Scientist: The target is a DUF4279 domain-containing protein from Bacteroidota: MTEQEIRELIQNELTNKEWGFTEQVLEIHTPVYQDGKIIIENIVDDNNEKIVYLPIVDEHFYLAFWIHTKNKEIIGISIEPGVSIYYKAISENYSSNDLRDITRLEITKSWNKDDQRKSNAGSYGFSCIMIEADKKPDVFERKLDILLSELMKDPDGVKKLSDLADTTIQVVIHYHNGNGMIGGPSLSDKNIKTLADLNLSIDFDFYISGNQYIS

The starting nanobody is: EVQLVESGGGLVQPGGSLRLSCAASGRTFRIKDMAWYRQAPGKGRELVAGINSGGNTLYADSVKGRFTISRDNAKNTLYLQMNSLRPEDTAVYYCAAVEGRDGSIGIYPPSRYSYWGQGTLVTVSS

The predicted pose of the binder on its target:
């Protein structure tokens, strides 16, 4: 299926609301549009299925459409949490250049202690390097696998950073208020072993937002 | 390691009621979302109703207002109260459960459910 075919299929559902769940979502949320077209933030392939993520205005979670690629039809609709996962190493003693020189990995974002923060928040009290291997919406388990695979390209550098700085895998998840969260992310035994081998901790920040469903 | 066993199916006249049960056993702490699916002869499996571990529910349009899904977490049991039954409700009803997906709610393809029961037949006829 082409991206244009996917857009047309989803736009027809948003207009016609053949699925009752579509109607429930649109009563309380608005997908993001640009130039009259829906925004597709990610398309995840899973065998003969595609998961298509649409951003929601003023929210960090997503409206997702599940599409059968051969039949070219919608086979599922969900609200999916917004998941961000990144590695960070912070130090009060080392500069960001010092930290990045310890590893050959590509750094996604960095700042130095005493750099001016954006938006009038003062200056940073520590230096930081960050690696975020996948910025697009997807499930926690796949995003963690991708990040850990990236870190394993330089395990000695990552372990040395853990010796010299405060290092962690930071997980941020935004849940829809109407879901009644009890559980969420799952780590495999392989994930746990990799974290331990790299001397990394993992930290979870959960946020809840969004209007409750009316019907 | 999780087993789902449905019960409560049978023959009923149009306008009648049935209550389906699904008992979960084994490593039940792994279960997050649960659902009832049904499959009529010659058709694919279709969602009837879903419930997450927090008690949020959703229903297929064809059963809304007639069926009620509920869950007793202490007994690890899923229920479907079916009222005002119609001949079109005739199907094998399946209990299904998802592992590790409690943070979302929606109508998912059957391929996303990790555990399935063997089904219980509901027949609605004169």
């Amino acid at each position: 299926m082409t991206e244009q075919e996917i857009r047309e299929l989803i736009q027809n559902e948003l207009t016609n609301k053949e699925w009752g769940f579509t109607e429930q979502v649109l009563e309380i949320h608005t997908p993001v549009y640009q130039d009259g077209k829906i925004i597709i933030e990610n398309i995840v392939d899973d065998n003969n299925e595609k998961i298509v993520y649409l951003p929601i205005v003023d929210e960090h979670f997503y409206l997702a459409f599940w599409i059968h690629t051969k039949n070219k039809e919608i086979i599922g609709i969900s609200i999916e949490p917004g998941v961000s996962i990144y590695y960070k190493a912070i130090s009060e003693n080392y500069s960001s250049n010092d930290l990045r020189d310890i590893t050959r990995l590509e750094i996604t974002k960095s700042w130095n202690k005493d750099d001016q923060r954006k938006s009038n928040a003062g200056s940073y009290g520590f230096s930081c390097i960050m690696i975020e291997a996948d910025k697009k919406p997807d499930v926690f388990e796949r995003k963690l696998d991708i990040l850990l695979s990236e870190l394993m390209k330089d395990p000695d550098g990552v372990k040395k950073l853990s010796d010299l700085a405060d290092t962690t895998i930071q997980v941020v998840i935004h849940y829809h208020n109407g879901n009644g969260m009890i559980g969420g992310p799952s780590l495999s035994d392989k994930n746990i072993k990799t974290l331990a081998d790299l001397n990394l901790s993992i930290d979870f920040d959960f946020y809840i937002s969004g209007n409750q469903y009316i019907s | 390691e999780v087993q789902l066993v449905e019960s409560g199916g049978g023959l009923v006249q149009p306008g009648g009621s049935l209550r389906l049960s699904c008992a979960a056993s084994g490593r039940t702490f792994r279960i997050k979302d649960m659902a009832w699916y049904r499959q009529a002869p010659g058709k694919g499996r279709e969602l009837v109703a879903g419930i997450n571990s927090g008690g949020n529910t959703l229903y297929a349009d064809s059963v809304k207002g007639r069926f009620t899904i509920s869950r007793d977490n202490a007994k690890n049991t899923l229920y479907l109260q079916m009222n005002s039954l119609r001949p079109e409700d005739t199907a094998v009803y399946y209990c299904a459960a998802v592992e590790g997906r409690d943070g979302s709610i929606g109508i998912y393809p059957p391929s996303r459910y990790s555990y399935w029961g063997q089904g219980t037949l509901v027949t609605v006829s004169s």

Colleague: All structures and binding outcomes here are computed, not measured.

Scientist: Numbering each chain sequentially, what does glycine in place of the binder's Ser104, in CDR3, do?

Colleague: Predicted affinity increases, making this the running best. Serine rests against the target's Glu80, whereas glycine only grazes it, and the binder's Tyr108 gains a hydrogen bond to that glutamate. Removing the side chain may let the loop settle better.

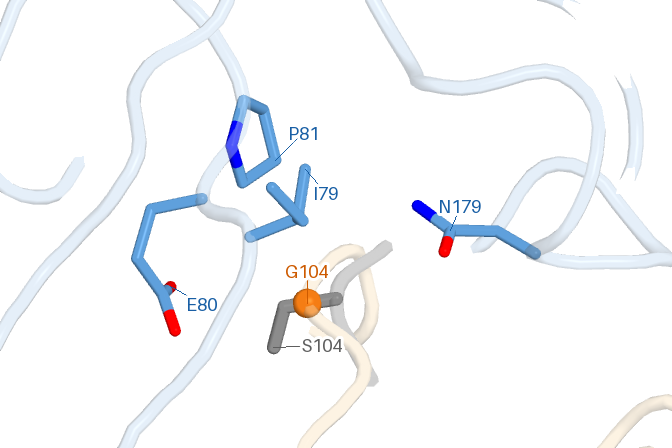
Glycine in place of Ser104 near target Glu80 and Pro81, with the old side chain gray, the new residue orange and target residues blue. The close-ups each come from a single predicted structure, whose polar contacts are dashed; the text counts only contacts that most of the models share.

Scientist: And lysine in place of that Gly104?

Colleague: Computed binding goes down sharply. No reliable pose emerges, so contacts cannot explain it, but glycine outranking both serine and lysine suggests there is little room here.

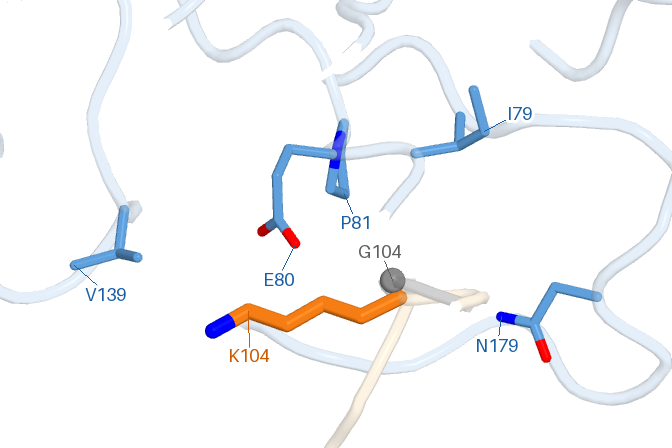
Lysine in place of Gly104, near target Glu80, Pro81 and Val139.

Scientist: What about threonine in place of Glu99 and tyrosine in place of Ile105, both in CDR3?

Colleague: The pair is predicted to be advantageous and is carried forward. Neither residue at binder position 99 steadily touches the target. Tyrosine keeps the backbone hydrogen bond to target Ile79 and adds packing against Phe21 and Tyr213, aromatic neighbors that plausibly suit a ring. The binder's Asp102 also gains hydrogen bonds to target Tyr175 and Gly184. Neither substitution is tested alone.

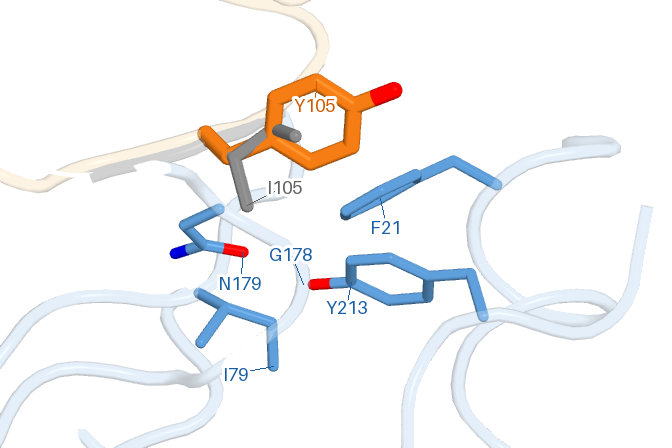
Tyrosine in place of Ile105, with target Phe21, Ile79 and Tyr213.

Scientist: Suppose CDR1 takes asparagine in place of Lys32, while CDR2 takes tyrosine in place of Asn52 and glutamine in place of Asn56?

Colleague: That variant scores above the running best and replaces it. Binder positions 32 and 52 lose their hydrogen bonds to the target backbone, while Gln56 keeps the bond to target Gly178 and packs against it. The binder's Ile107 and Arg112 gain packing on target Phe21 and Trp66, respectively. These mixed changes don't clearly explain the gain.

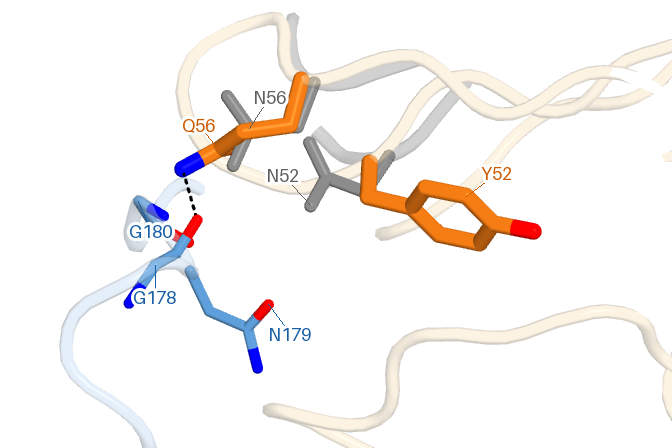
Glutamine in place of Asn56 and tyrosine in place of Asn52, near target Gly178 and Asn179.

Scientist: How does histidine in place of Gly103 fare in CDR3?

Colleague: It is predicted to diminish binding. Both residues only brush the target, but with histidine the neighboring binder Asp102 loses its hydrogen bond to the backbone of target Gly184. The added bulk may disturb the loop.

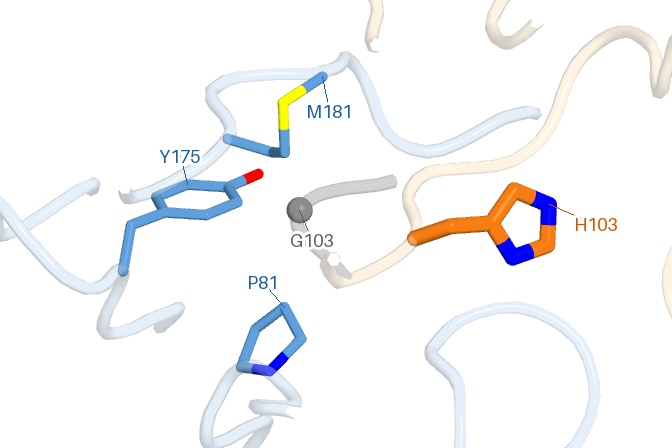
Histidine in place of Gly103, beside target Pro81, Tyr175 and Met181.

Scientist: And tyrosine in place of Asp102 itself?

Colleague: Predicted affinity decreases. The ring spreads over the target's Ile173, Tyr175 and Gly183 through Pro185, but gives up aspartate's hydrogen bonds to Tyr175 and Gly184. Broader packing apparently cannot replace a short, well-placed acceptor.

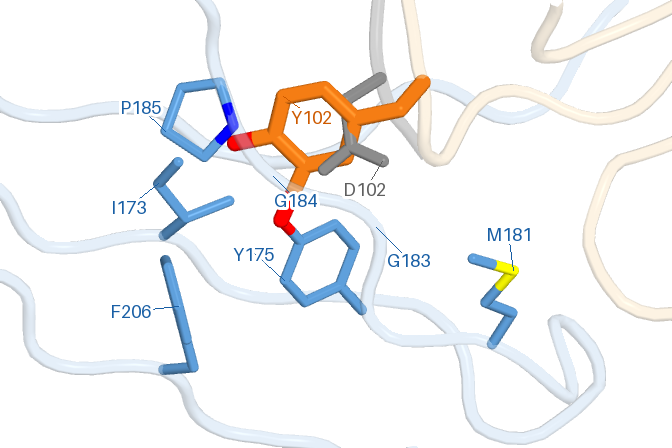
Tyrosine in place of Asp102, with target Ile173, Tyr175 and Gly184.

Scientist: What happens with valine in place of Gly103 plus histidine in place of Tyr105?

Colleague: Together they are predicted to be very damaging. Histidine packs widely and hydrogen-bonds to target Asn179 and Tyr213, and valine's backbone also bonds to Asn179. Yet the binder's Asp102 loses its hold on target Tyr175, and its framework Asp61 no longer bonds to target Gly20. Replacing Gly103 again accompanies a loss at Asp102, though either substitution could be responsible.

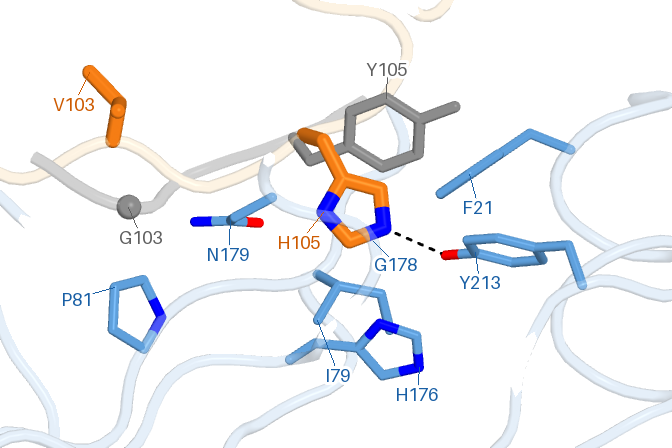
Histidine in place of Tyr105 and valine in place of Gly103, near target Phe21, Asn179 and Tyr213.

Scientist: Staying in CDR3, what of lysine in place of Gly100, serine in place of Asp102 and tyrosine in place of Ile107?

Colleague: This variant scores below the running best. Lysine forms a salt bridge with target Glu141, and tyrosine retains isoleucine's contacts with target Trp19, Phe21 and Ile77. Serine, however, loses aspartate's hydrogen bonds. That loss or the larger ring may outweigh the new charge pair.

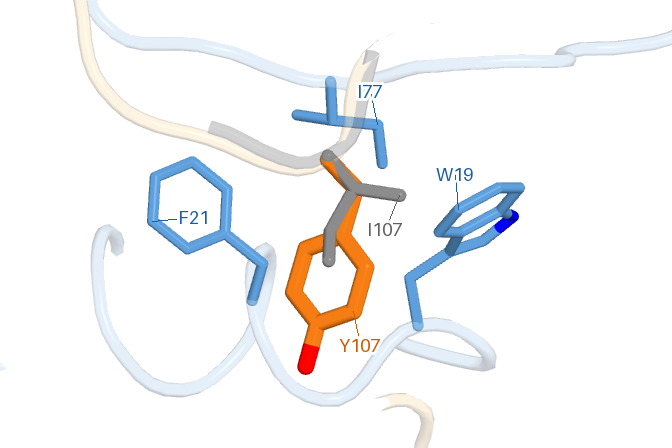
Tyrosine in place of Ile107, with target Trp19, Phe21 and Ile77.

Scientist: What does glutamine in place of Leu58 do in CDR2?

Colleague: Computed binding goes up, and the substitution joins the running best. Glutamine lies against target Phe21 as leucine does, and its amide adds a hydrogen bond to target Gln24. That seems to more than repay the bond lost between binder Gln56 and target Gly178.

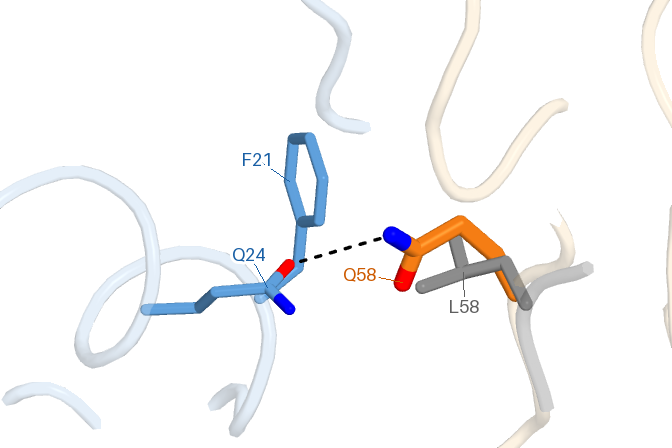
Glutamine in place of Leu58, beside target Phe21 and Gln24.

Scientist: How about tryptophan in place of Ile107 in CDR3?

Colleague: Predicted affinity decreases steeply. Tryptophan holds on to target Trp19 and the backbone of Ile77 but loses Phe21, and the binder's Gln58 parts from target Phe21 and Gln24. The large ring probably fits poorly beside that target helix.

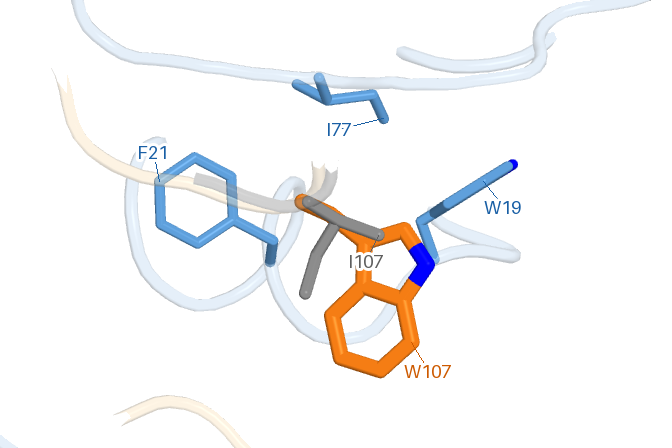
Tryptophan in place of Ile107, near target Trp19, Phe21 and Ile77.

Scientist: And tyrosine in place of Ile107 on its own?

Colleague: It scores far below the running best. The local contacts survive, but the binder's Gln58, Asp61 and Arg101 lose hydrogen bonds to target Gln24, Gly20 and Glu141, respectively. An aromatic ring here seems to be accommodated at the expense of contacts elsewhere.

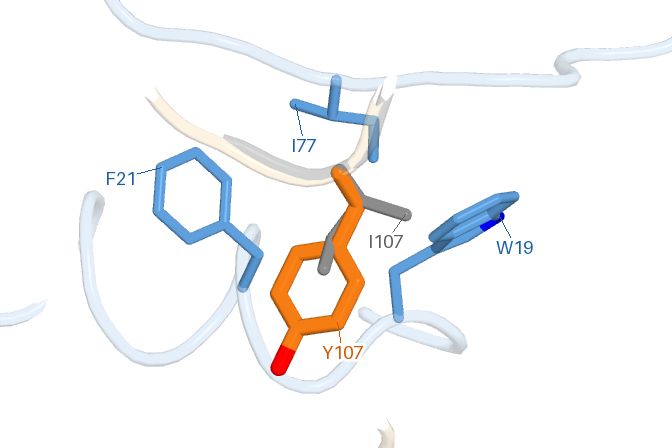
Tyrosine in place of Ile107, beside target Trp19, Phe21 and Ile77.

Scientist: What comes of serine in place of Tyr52, methionine in place of Tyr105 and lysine in place of Tyr108, across CDR2 and CDR3?

Colleague: They are predicted to diminish binding greatly. Methionine loses the contacts with target Phe21 and Tyr213. Lysine still lies against target Trp66 and Ser78 but, despite its positive charge, does not engage Glu80 as tyrosine does. The binder also shifts position, so the blame is hard to divide.

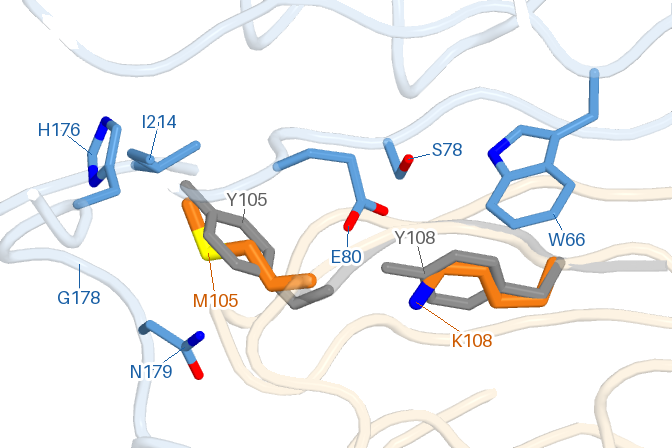
Methionine in place of Tyr105 and lysine in place of Tyr108, with target Trp66, Glu80 and His176.

Scientist: What if CDR3 has phenylalanine in place of both Asp102 and Tyr105, with alanine in place of Gly106?

Colleague: Computed binding goes down a long way, leaving no dependable pose to interpret. Phenylalanine cannot make the side-chain hydrogen bonds of either residue, and alanine might crowd the target strand, but these explanations are conjecture.

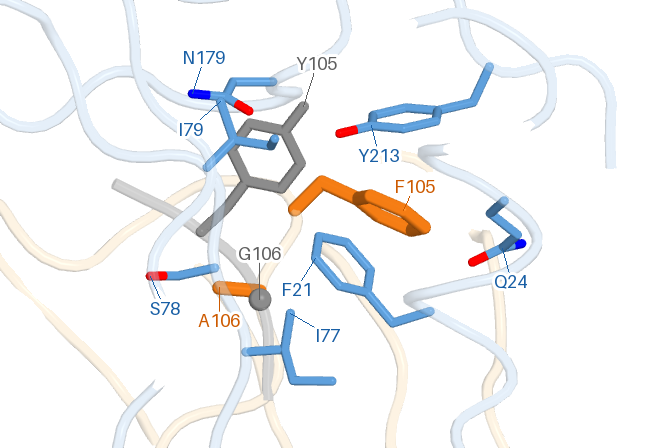
Phenylalanine in place of Tyr105 and alanine in place of Gly106, near target Phe21, Ser78 and Tyr213.

Scientist: In CDR2, how does lysine in place of Gly54 do?

Colleague: It is predicted to be severely damaging. Glycine's backbone hydrogen bond to target Asn179 disappears, and lysine merely skims Asn177 and Gly178. The binder moves, gaining contacts through Tyr52 and Ser53 but losing those of Gln58 and Asp61. Glycine may permit a backbone shape that suits this target loop.

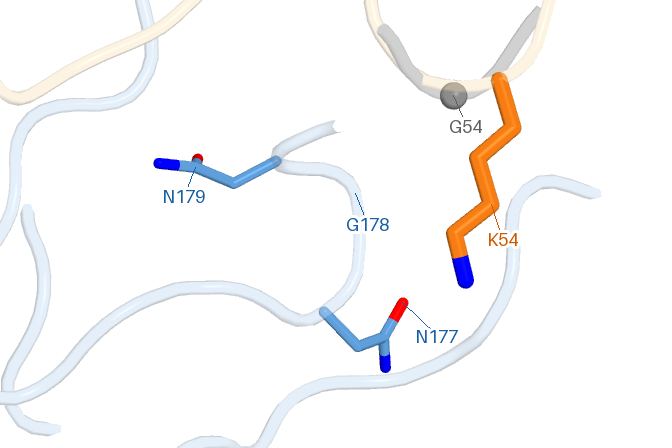
Lysine in place of Gly54 near target Asn177, Gly178 and Asn179, with the old binder laid onto the new pose.

Scientist: And glutamine in place of Gly54, combined with leucine in place of Tyr105?

Colleague: Predicted affinity decreases. Glutamine touches target Gly180 but likewise lacks the bond to Asn179. Leucine keeps the backbone bond to target Ile79 and packing on Tyr213, while losing tyrosine's wider packing and its hydrogen bonds to target His176 and Tyr213. Both substitutions may contribute.

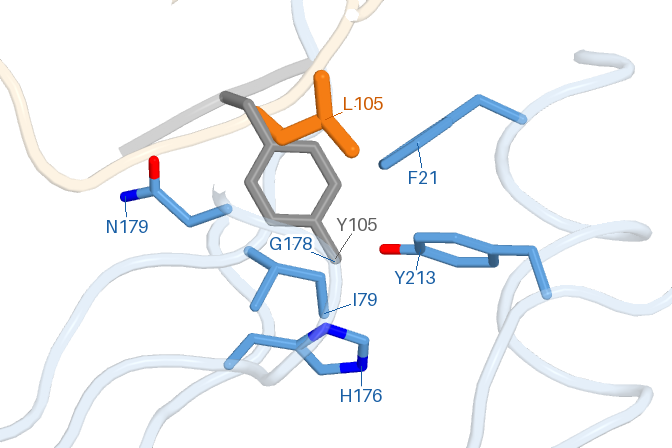
Leucine in place of Tyr105, with target Phe21, Ile79, His176 and Tyr213.

Scientist: Which variant ranks highest overall?

Colleague: The one carrying Asn32, Tyr52, Gln56, Gln58, Thr99, Gly104 and Tyr105, whose predicted binding is far above that of the start.

Its sequence is: EVQLVESGGGLVQPGGSLRLSCAASGRTFRINDMAWYRQAPGKGRELVAGIYSGGQTQYADSVKGRFTISRDNAKNTLYLQMNSLRPEDTAVYYCAAVTGRDGGYGIYPPSRYSYWGQGTLVTVSS

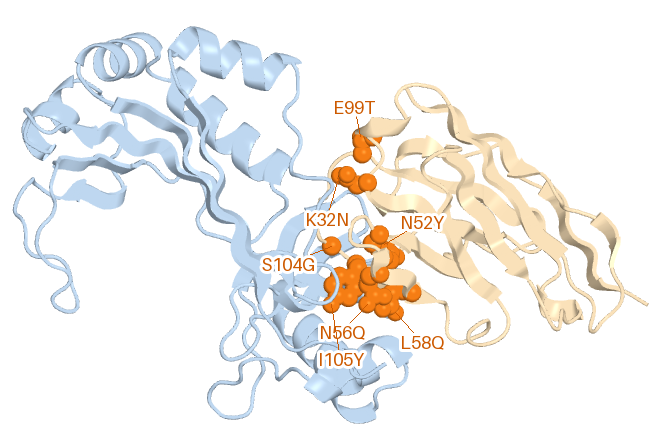
The whole final complex, with the target pale blue, the binder pale orange and side chains that differ from the start as orange spheres.

Scientist: So what does this target want from a binder?

Colleague: The predictions favor a CDR3 whose backbone pairs with the target strand at Ile77 and Ile79. Along that loop, they prefer tyrosine at 105 to pack and hydrogen-bond around target Phe21, His176 and Tyr213, isoleucine at 107 against Trp19 and Phe21, and aspartate at 102 to bond with Tyr175 and Gly184. The binder's Tyr108, Pro109 and Arg112 cover target Trp66, though none is tested alone. In CDR2, glutamine at 58 combines packing with a hydrogen bond to the target helix.

They also favor glycine at binder positions 54, 103 and 104, and argue against large rings at 107 or trading the hydrogen bonds at 102 for more packing.